Side-chain changes in a nanobody against UPF0301 protein DCY57_09190

The target, UPF0301 protein DCY57_09190 from Bacteroidota: MIKDHLQLKAGALLISPPMQWDPNFRRTVVFLCEHSDSGSFGLILNRPLSLVMEQVFEDMEGFGEEIRWGGPVQPETLHFLHRIPEIITGGDEVLPGIFWGGDFEMLKAGVRTKQVHSEDVRFFLGYSGWSTGQLSGEIEEGGWIVSESNPHTIFETSESALWRESLLQKGGSYAVLANFPDHPTLN

The starting nanobody: QVQLVESGGGSVQAGGSLRLSCAASGQTSRILKLGWFRQAPGKEREGVAALRTSDGSTYYADSVKGRFTVSLDNAKNTVYLQMNSLKPEDTALYYCAATATILVQGTPVDTYLYWGQGTQVTVSA

The predicted pose of the binder on its target:
């Protein structure tokens, strides 16, 4: 029996179905940082910007972790996820071991002292937002496939594999969707 | 949100001149600085010249002062780098870059966020 009604909550993954035509979200996996009466806040995990942290911040020389496009809202606002609360405090624990935000000065200090490594943090410009009831409605219309998340998905799965692997891990009929071809030039 | 396209690179003999162009498109009204950077093989990328859009102030690396001139054509949203008295040491891939303001926990940080693909300049002895 397939579980088709996973409860929507912070820490969920939103996987775009292969028929998604919105260019902002085609072939994307979104990590849901917040889901409340006020709406929802998510970060696209698999849209890199060809930009690295040391290019943006002078005091992070040698730290080449890339920056991702988190979504179309406030596209010049920086967000980050991490798994090192012993070094970076002040963030929100979205799931056990996954933190959203925190003290950015502690992050920079940890980079300088080599306590923060690329695999422990993920950076985003902009975010994906939904108003009250909007995300639930989009899910009911088949606009998103909801799945569970874990630290491996966030910090270890390659961006190029993430969409396909998330569908395969969901299994069942969703595994069939993972084989749907992606040919941007053919549309 | 800003796209930068460089042109004008090429090969030239030492002592010669080249003029690089960088056309900016998109949300260009928010750009505070436009800069030229270069990267020679095996070396780190370095700043060459920059121009502040608000008052036209210019800045140059010591290695190019007096030889290179940066300028802006506001009507065309195009920044130029005039390179005179070229030396073999000027051989590099030249990039145009534009700043944006990033918000980090509400604090503005100005940084070169947008970059072109680069144009090659080769100066033979």
């Amino acid at each position: 029996m397939i579980k088709d009604h996973l409860q929507l909550k912070a820490g969920a993954l939103l996987i775009s179905p292969p028929m998604q035509w919105d260019p902002n979200f085609r072939r994307t996996v979104v990590f849901l940082c917040e889901h409340s009466d006020s709406g929802s806040f998510g970060l696209i995990l698999n849209r890199p910007l060809s930009l690295v942290m040391e290019q943006v911040f002078e005091d992070m020389e040698g730290f080449g972790e890339e920056i991702r496009w988190g979504g179309p809202v406030q596209p010049e606002t920086l967000h980050f996820l991490h798994r090192i609360p012993e070094i970076i405090t002040g963030g929100d624990e979205v799931l056990p071991g996954i933190f959203w935000g925190g003290d950015f000065e502690m992050l920079k200090a940890g980079v300088r002292t080599k306590q923060v490594h690329s695999e422990d943090v993920r950076f985003f410009l902009g975010y994906s937002g939904w108003s009250t009831g909007q995300l639930s409605g989009e899910i009911e219309e088949g606009g998103w496939i909801v799945s569970e998340s874990n630290p491996h998905t966030i910090f270890e799965t390659s961006e190029s594999a993430l969409w396909r692997e998330s569908l395969l891990q969901k299994g069942g009929s969703y595994a069939v969707l993972a084989n749907f071809p992606d040919h941007p030039t053919l549309n | 949100q800003v796209q930068l396209v460089e042109s004008g690179g090429g090969s030239v003999q030492a002592g010669g001149s080249l003029r690089l162009s960088c056309a900016a498109s998109g949300q260009t009204s928010r750009i505070l600085k436009l800069g030229w950077f270069r990267q020679a093989p095996g070396k780190e990328r370095e700043g060459v010249a920059a121009l502040r859009t608000s008052d036209g102030s210019t800045y140059y690396a010591d290695s190019v002062k007096g030889r290179f001139t940066v300028s802006l054509d506001n009507a065309k949203n195009t920044v130029y780098l005039q390179m005179n008295s070229l030396k073999p040491e000027d051989t590099a891939l030249y990039y145009c870059a534009a700043t944006a303001t990033i918000l980090v926990q509400g604090t503005p940080v100005d940084t070169y966020l947008y970059w072109g693909q680069g144009t090659q300049v080769t100066v033979s002895a």

The site combined helical target residues (Gln55, Val56, Phe104, Glu105, Lys108), strand residues (Leu78, Phe80, Leu125) and loops containing Phe57, Glu58, Glu76 and Gly102. Numbering is sequential along each chain and follows no antibody scheme. All structures and binding effects here were computed, and experiments might show otherwise.

The first mutant changed threonine 101 to lysine in the nanobody's CDR3 loop. The starting design, the initial running best, could not be placed reliably on the target, so Thr101 had no known partners. Predicted affinity fell. The mutant's placement was also uncertain, leaving no contacts to explain the drop.

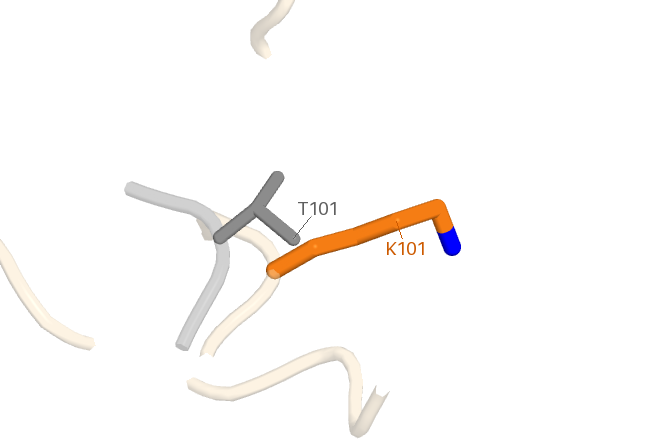
Threonine 101 to lysine, with no target residue near enough to draw; close-ups show the old side chain in gray, the new in orange and target residues in blue. In every panel, a dashed line is a polar contact in that particular model; the text follows the consensus of the predictions, so the two can differ.

The next mutant changed glutamine 105 to leucine, also in CDR3 and also without established contacts. From what the model said, this likely diminished binding. The complex remained unsettled, so the loss of the polar amide could not be tied to any interaction.

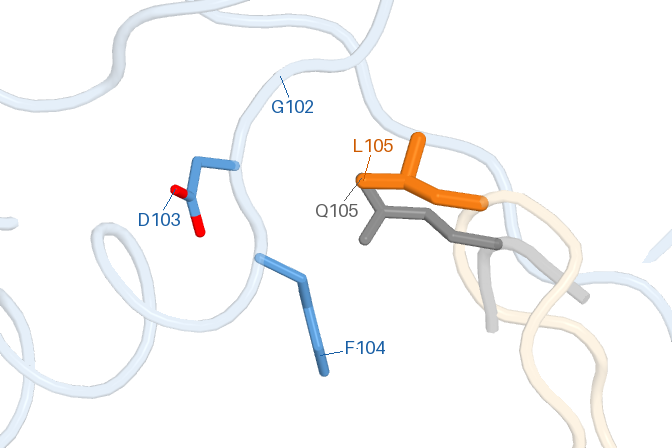
Glutamine 105 to leucine, with target Gly102, Asp103 and Phe104.

Changing leucine 103 to glutamate put a charge at another CDR3 position with no defined partners. The nanobody was expected to bind more tightly, and this became the running best. It now had a credible placement, with Glu103 forming backbone-to-backbone hydrogen bonds to target Glu76 and Leu78 and resting against Thr77. Those bonds do not require glutamate, so the side chain may have helped indirectly, by favoring this loop arrangement.

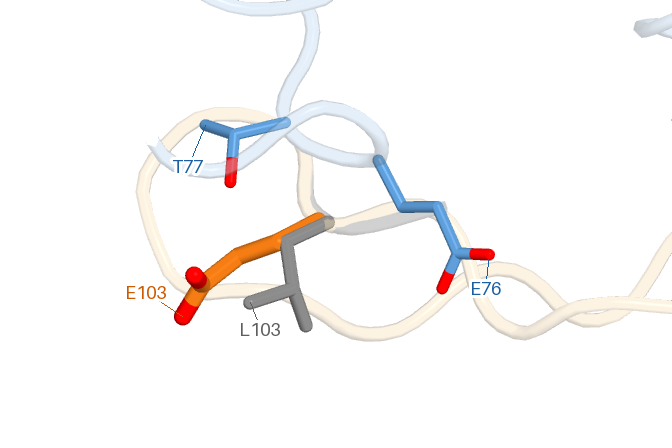
Leucine 103 to glutamate, with target Glu76 and Thr77.

With Glu103 in place, the following mutant changed threonine 101 to serine. Thr101 only grazed target Glu76. Computed affinity fell, and the binding mode became uncertain. Since lysine had also done worse, threonine's branched side chain may have helped shape the loop.

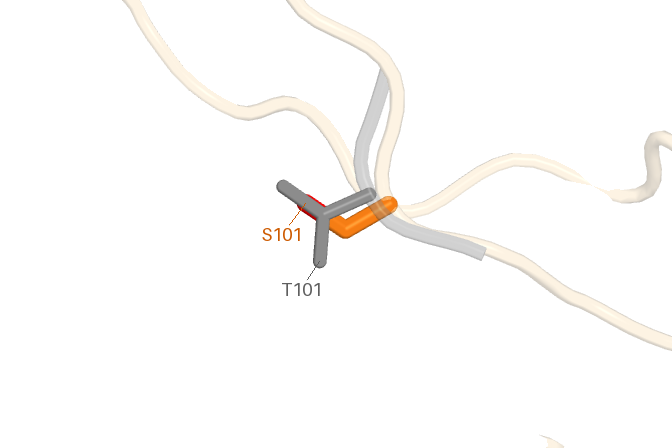
Threonine 101 to serine, with no target residue near enough to draw.

Next came valine 104 to leucine in CDR3, where the valine nestled against target Phe57, Leu78 and Phe104. The model indicated that this likely diminished binding greatly, and it gave no dependable placement. Both residues are hydrophobic, which suggests that the longer leucine had the wrong shape for this patch.

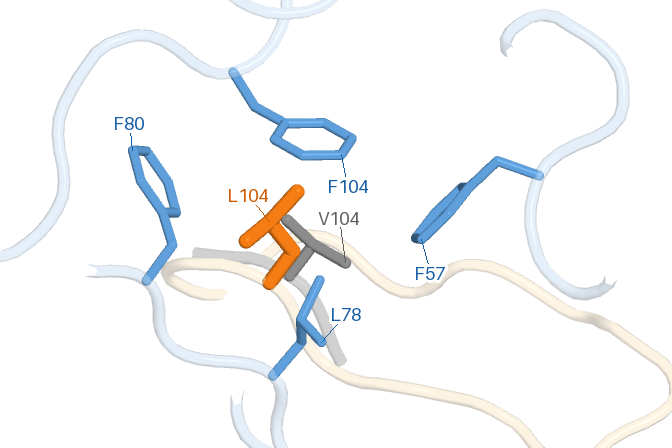
Valine 104 to leucine, with target Phe57, Leu78, Phe80 and Phe104.

Another CDR3 mutant changed threonine 111 to arginine. The threonine lay against target Val56 and hydrogen-bonded to its backbone. Binding was predicted to be far weaker, with no clear docking arrangement. A long, charged side chain probably could not fit so close to the target's main chain.

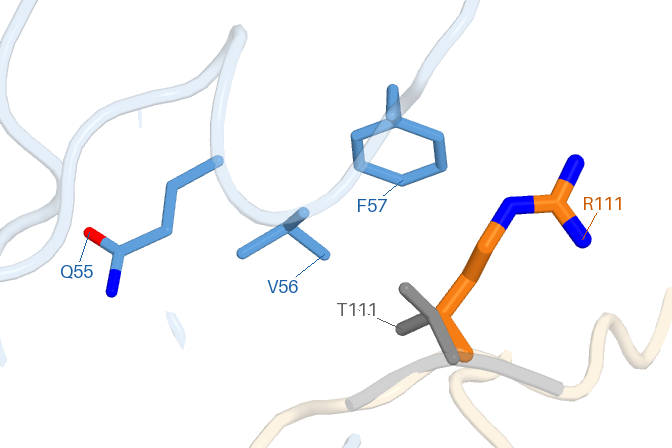
Threonine 111 to arginine, with target Gln55, Val56 and Phe57.

Tyrosine 114 to histidine altered a CDR3 residue that hydrogen-bonded to target Glu76. Predicted affinity fell steeply, and the placement became unreliable. Histidine can also donate a hydrogen bond, but it may have been too short to stand in for tyrosine.

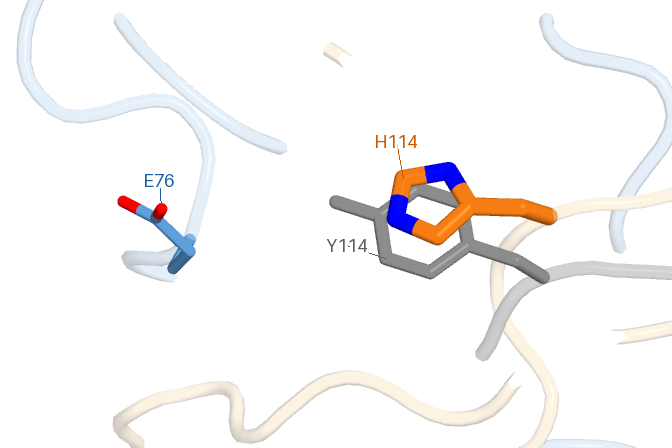
Tyrosine 114 to histidine, with target Glu76.

Threonine 111 to serine returned to the residue that touched target Val56 and bonded to its backbone. According to the model, this likely had little effect on binding, and Thr111 stayed. Ser111 lacked that hydrogen bond but sat against target Val56 and Phe57. Elsewhere, nanobody Ile102 reached target Leu125, while nanobody Gln105 lost a hydrogen bond to the backbone of target Phe104. Taken with the arginine result, small size seemed to matter more here than the bond to Val56.

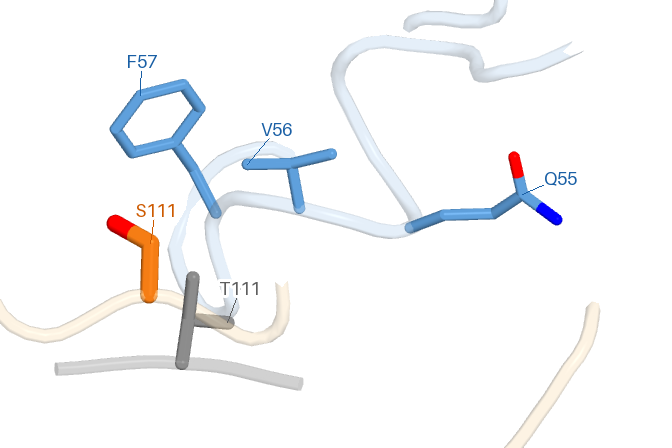
Threonine 111 to serine, with target Gln55, Val56 and Phe57.

The next change was valine 109 to tyrosine, at a CDR3 position touching target Phe57. This mutant was expected to bind much more tightly and became the running best. Tyr109 packed against both Phe57 and Phe104 of the target and hydrogen-bonded to its Glu105. Tyrosine plausibly suited the spot because its ring could cover aromatic surface while its hydroxyl met an acid.

The surrounding contacts shifted too. Nanobody Ile102 gained target Leu78 and Leu125, and Thr111 gained target Phe57, which nanobody Val104 no longer touched. Nanobody Gln105 and Thr111 lost their hydrogen bonds to the target backbone.

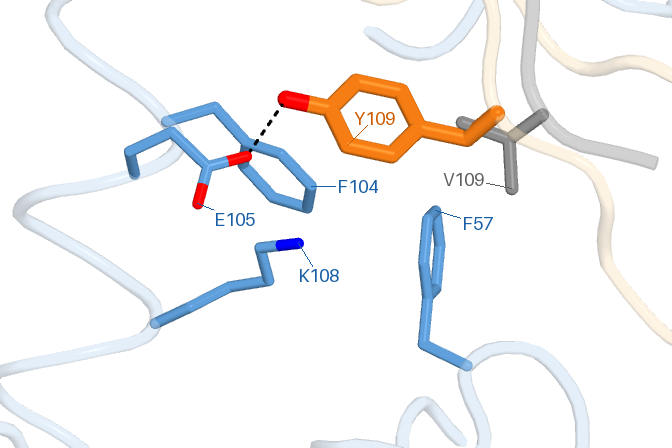
Valine 109 to tyrosine, with target Phe57, Phe104, Glu105 and Lys108.

On the design carrying Glu103 and Tyr109, lysine 33 to arginine changed a CDR1 residue that formed a salt bridge with target Glu58. Computed affinity stayed about level, and the lysine was kept. Arg33 made the same bridge, suggesting that either positive group would serve, though framework Arg45 lost touch with target Gln55.

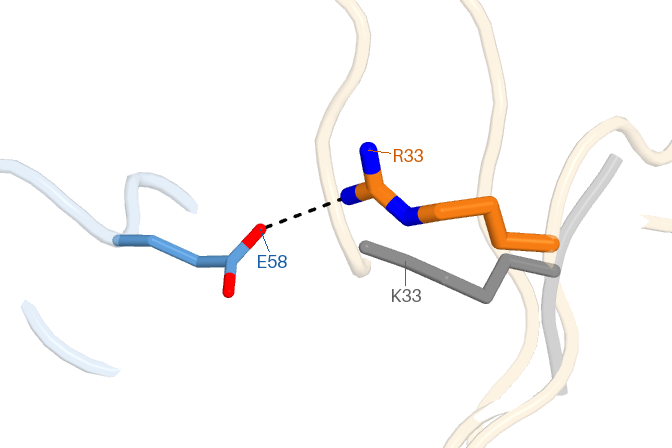
Lysine 33 to arginine, with target Glu58.

Isoleucine 102 to histidine replaced a CDR3 side chain that leaned on target Leu78 and Leu125. By the model's account, this likely weakened binding severely, and no trustworthy complex emerged. A flat, polar ring was probably a poor match for those aliphatic neighbors.

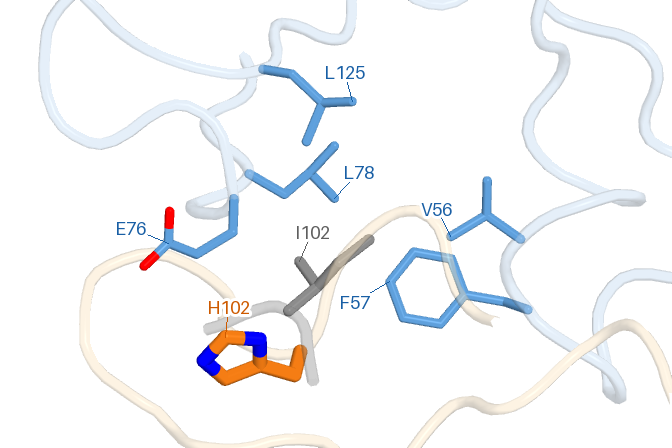
Isoleucine 102 to histidine, with target Val56, Phe57, Glu76, Leu78 and Leu125.

Tyrosine 109 to arginine exchanged the residue that contacted target Phe57, Phe104 and Glu105. The mutant was predicted to bind far less tightly and could not be positioned with confidence. Arginine might have paired with Glu105, but valine and tyrosine had both supported a defined complex, so nonpolar packing on Phe57 appeared to matter more than an opposite charge.

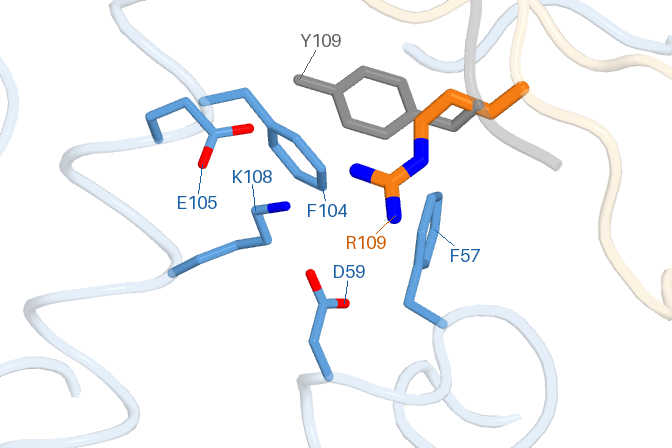
Tyrosine 109 to arginine, with target Phe57, Asp59, Phe104, Glu105 and Lys108.

Leucine 113 to tryptophan enlarged a CDR3 residue resting on target Glu76. Modelled affinity dropped sharply, and the binding mode was again unresolved. The bulky indole may have crowded this part of the interface.

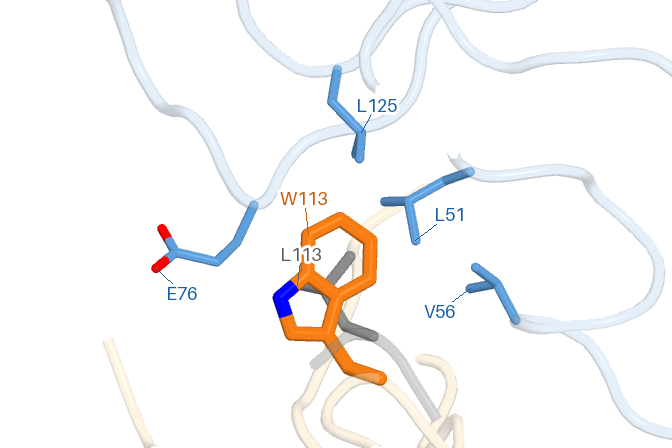
Leucine 113 to tryptophan, with target Leu51, Val56, Glu76 and Leu125.

Alanine 100 to valine changed a CDR3 residue that just brushed target Glu76. The model suggested that this likely enhanced binding, and it became the running best. Val100 itself still made only glancing contact. However, nanobody Ile102 traded target Leu78 and Leu125 for Phe57 and Glu76, while nanobody Leu113 picked up Leu125. The gain may therefore have come from a repacking of the loop.

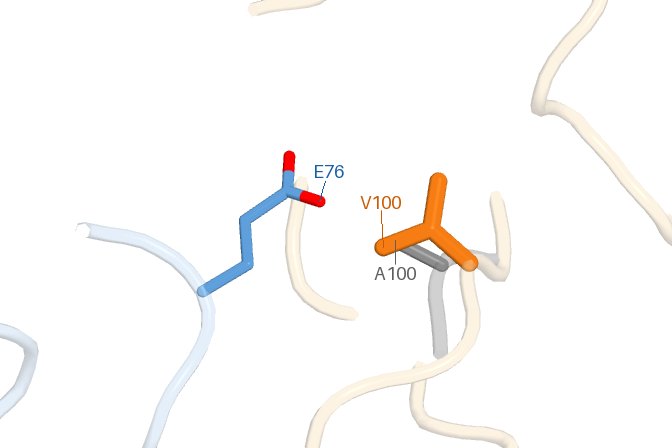
Alanine 100 to valine, with target Glu76.

Lysine 33 to arginine was then tried with Val100 present, the lysine still being paired with target Glu58. The mutant was expected to bind about as tightly as the running best and was not adopted. Arginine again preserved the salt bridge, consistent with charge being the main requirement.

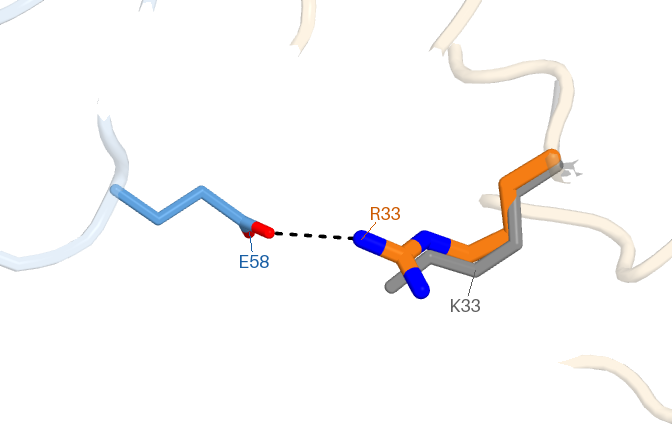
Lysine 33 to arginine in the Val100 design, with target Glu58.

Tyrosine 114 to lysine revisited the hydrogen bond to target Glu76. Predicted affinity fell a long way. Despite its complementary charge, Lys114 made no stable contact with the target. Nanobody Gln105 also lost contact with target Gly101, as did Leu113 with target Glu76. Together with the histidine result, this suggested that the position needed tyrosine's combination of reach and rigidity.

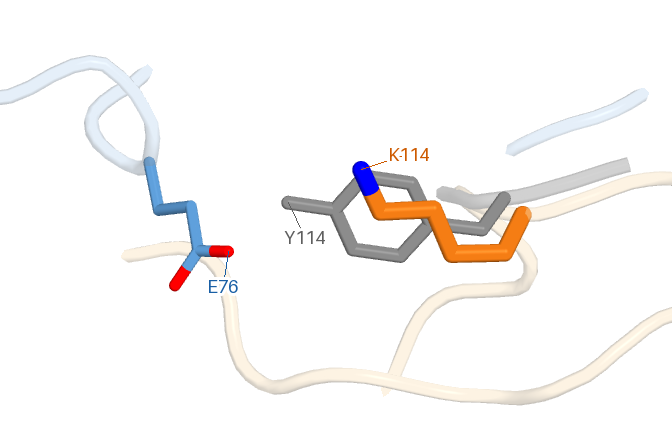
Tyrosine 114 to lysine, with target Glu76.

The best design overall carried leucine 103 to glutamate, valine 109 to tyrosine and alanine 100 to valine. It had a confidently modelled interface and was predicted to bind far better than the start.

Its sequence: QVQLVESGGGSVQAGGSLRLSCAASGQTSRILKLGWFRQAPGKEREGVAALRTSDGSTYYADSVKGRFTVSLDNAKNTVYLQMNSLKPEDTALYYCAATVTIEVQGTPYDTYLYWGQGTQVTVSA

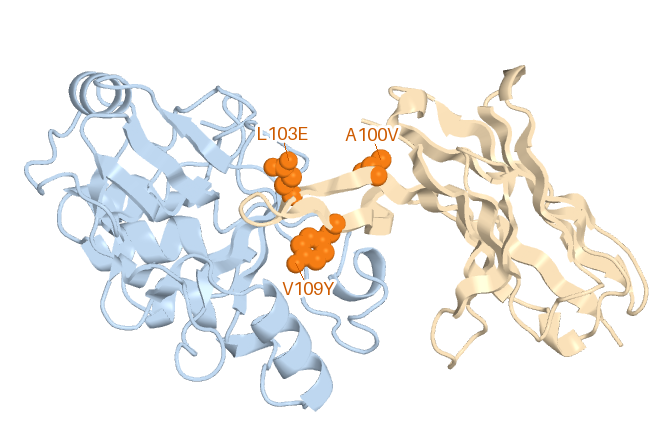
The whole final complex, with the target in pale blue, the nanobody in pale orange and the side chains that differ from the start as orange spheres.

The predictions favored a CDR3 that fitted closely over the target's hydrophobic patch of Val56, Phe57, Leu78, Phe104 and Leu125. On the nanobody, that meant branched aliphatic residues at 102, 104 and 113, a small threonine or serine at 111, and a tyrosine at 109 spanning the phenylalanines and reaching target Glu105. Val100, Thr101 and Glu103 were preferred, possibly for their effect on loop shape, and main-chain hydrogen bonds from nanobody Glu103 and Tyr112 tied the loop to the target backbone.

Around this patch, the predictions favored tyrosine at nanobody position 114 for target Glu76, and lysine or arginine at 33 for target Glu58. Nanobody Arg30 also formed a salt bridge with target Glu76, though it was never varied. The changes to avoid were extra bulk at 104, 111 or 113, histidine at 102 or 114, and, less certainly, leucine at 105. Although the site was acidic, the predictions also argued against replacing either contacting tyrosine with a positively charged residue.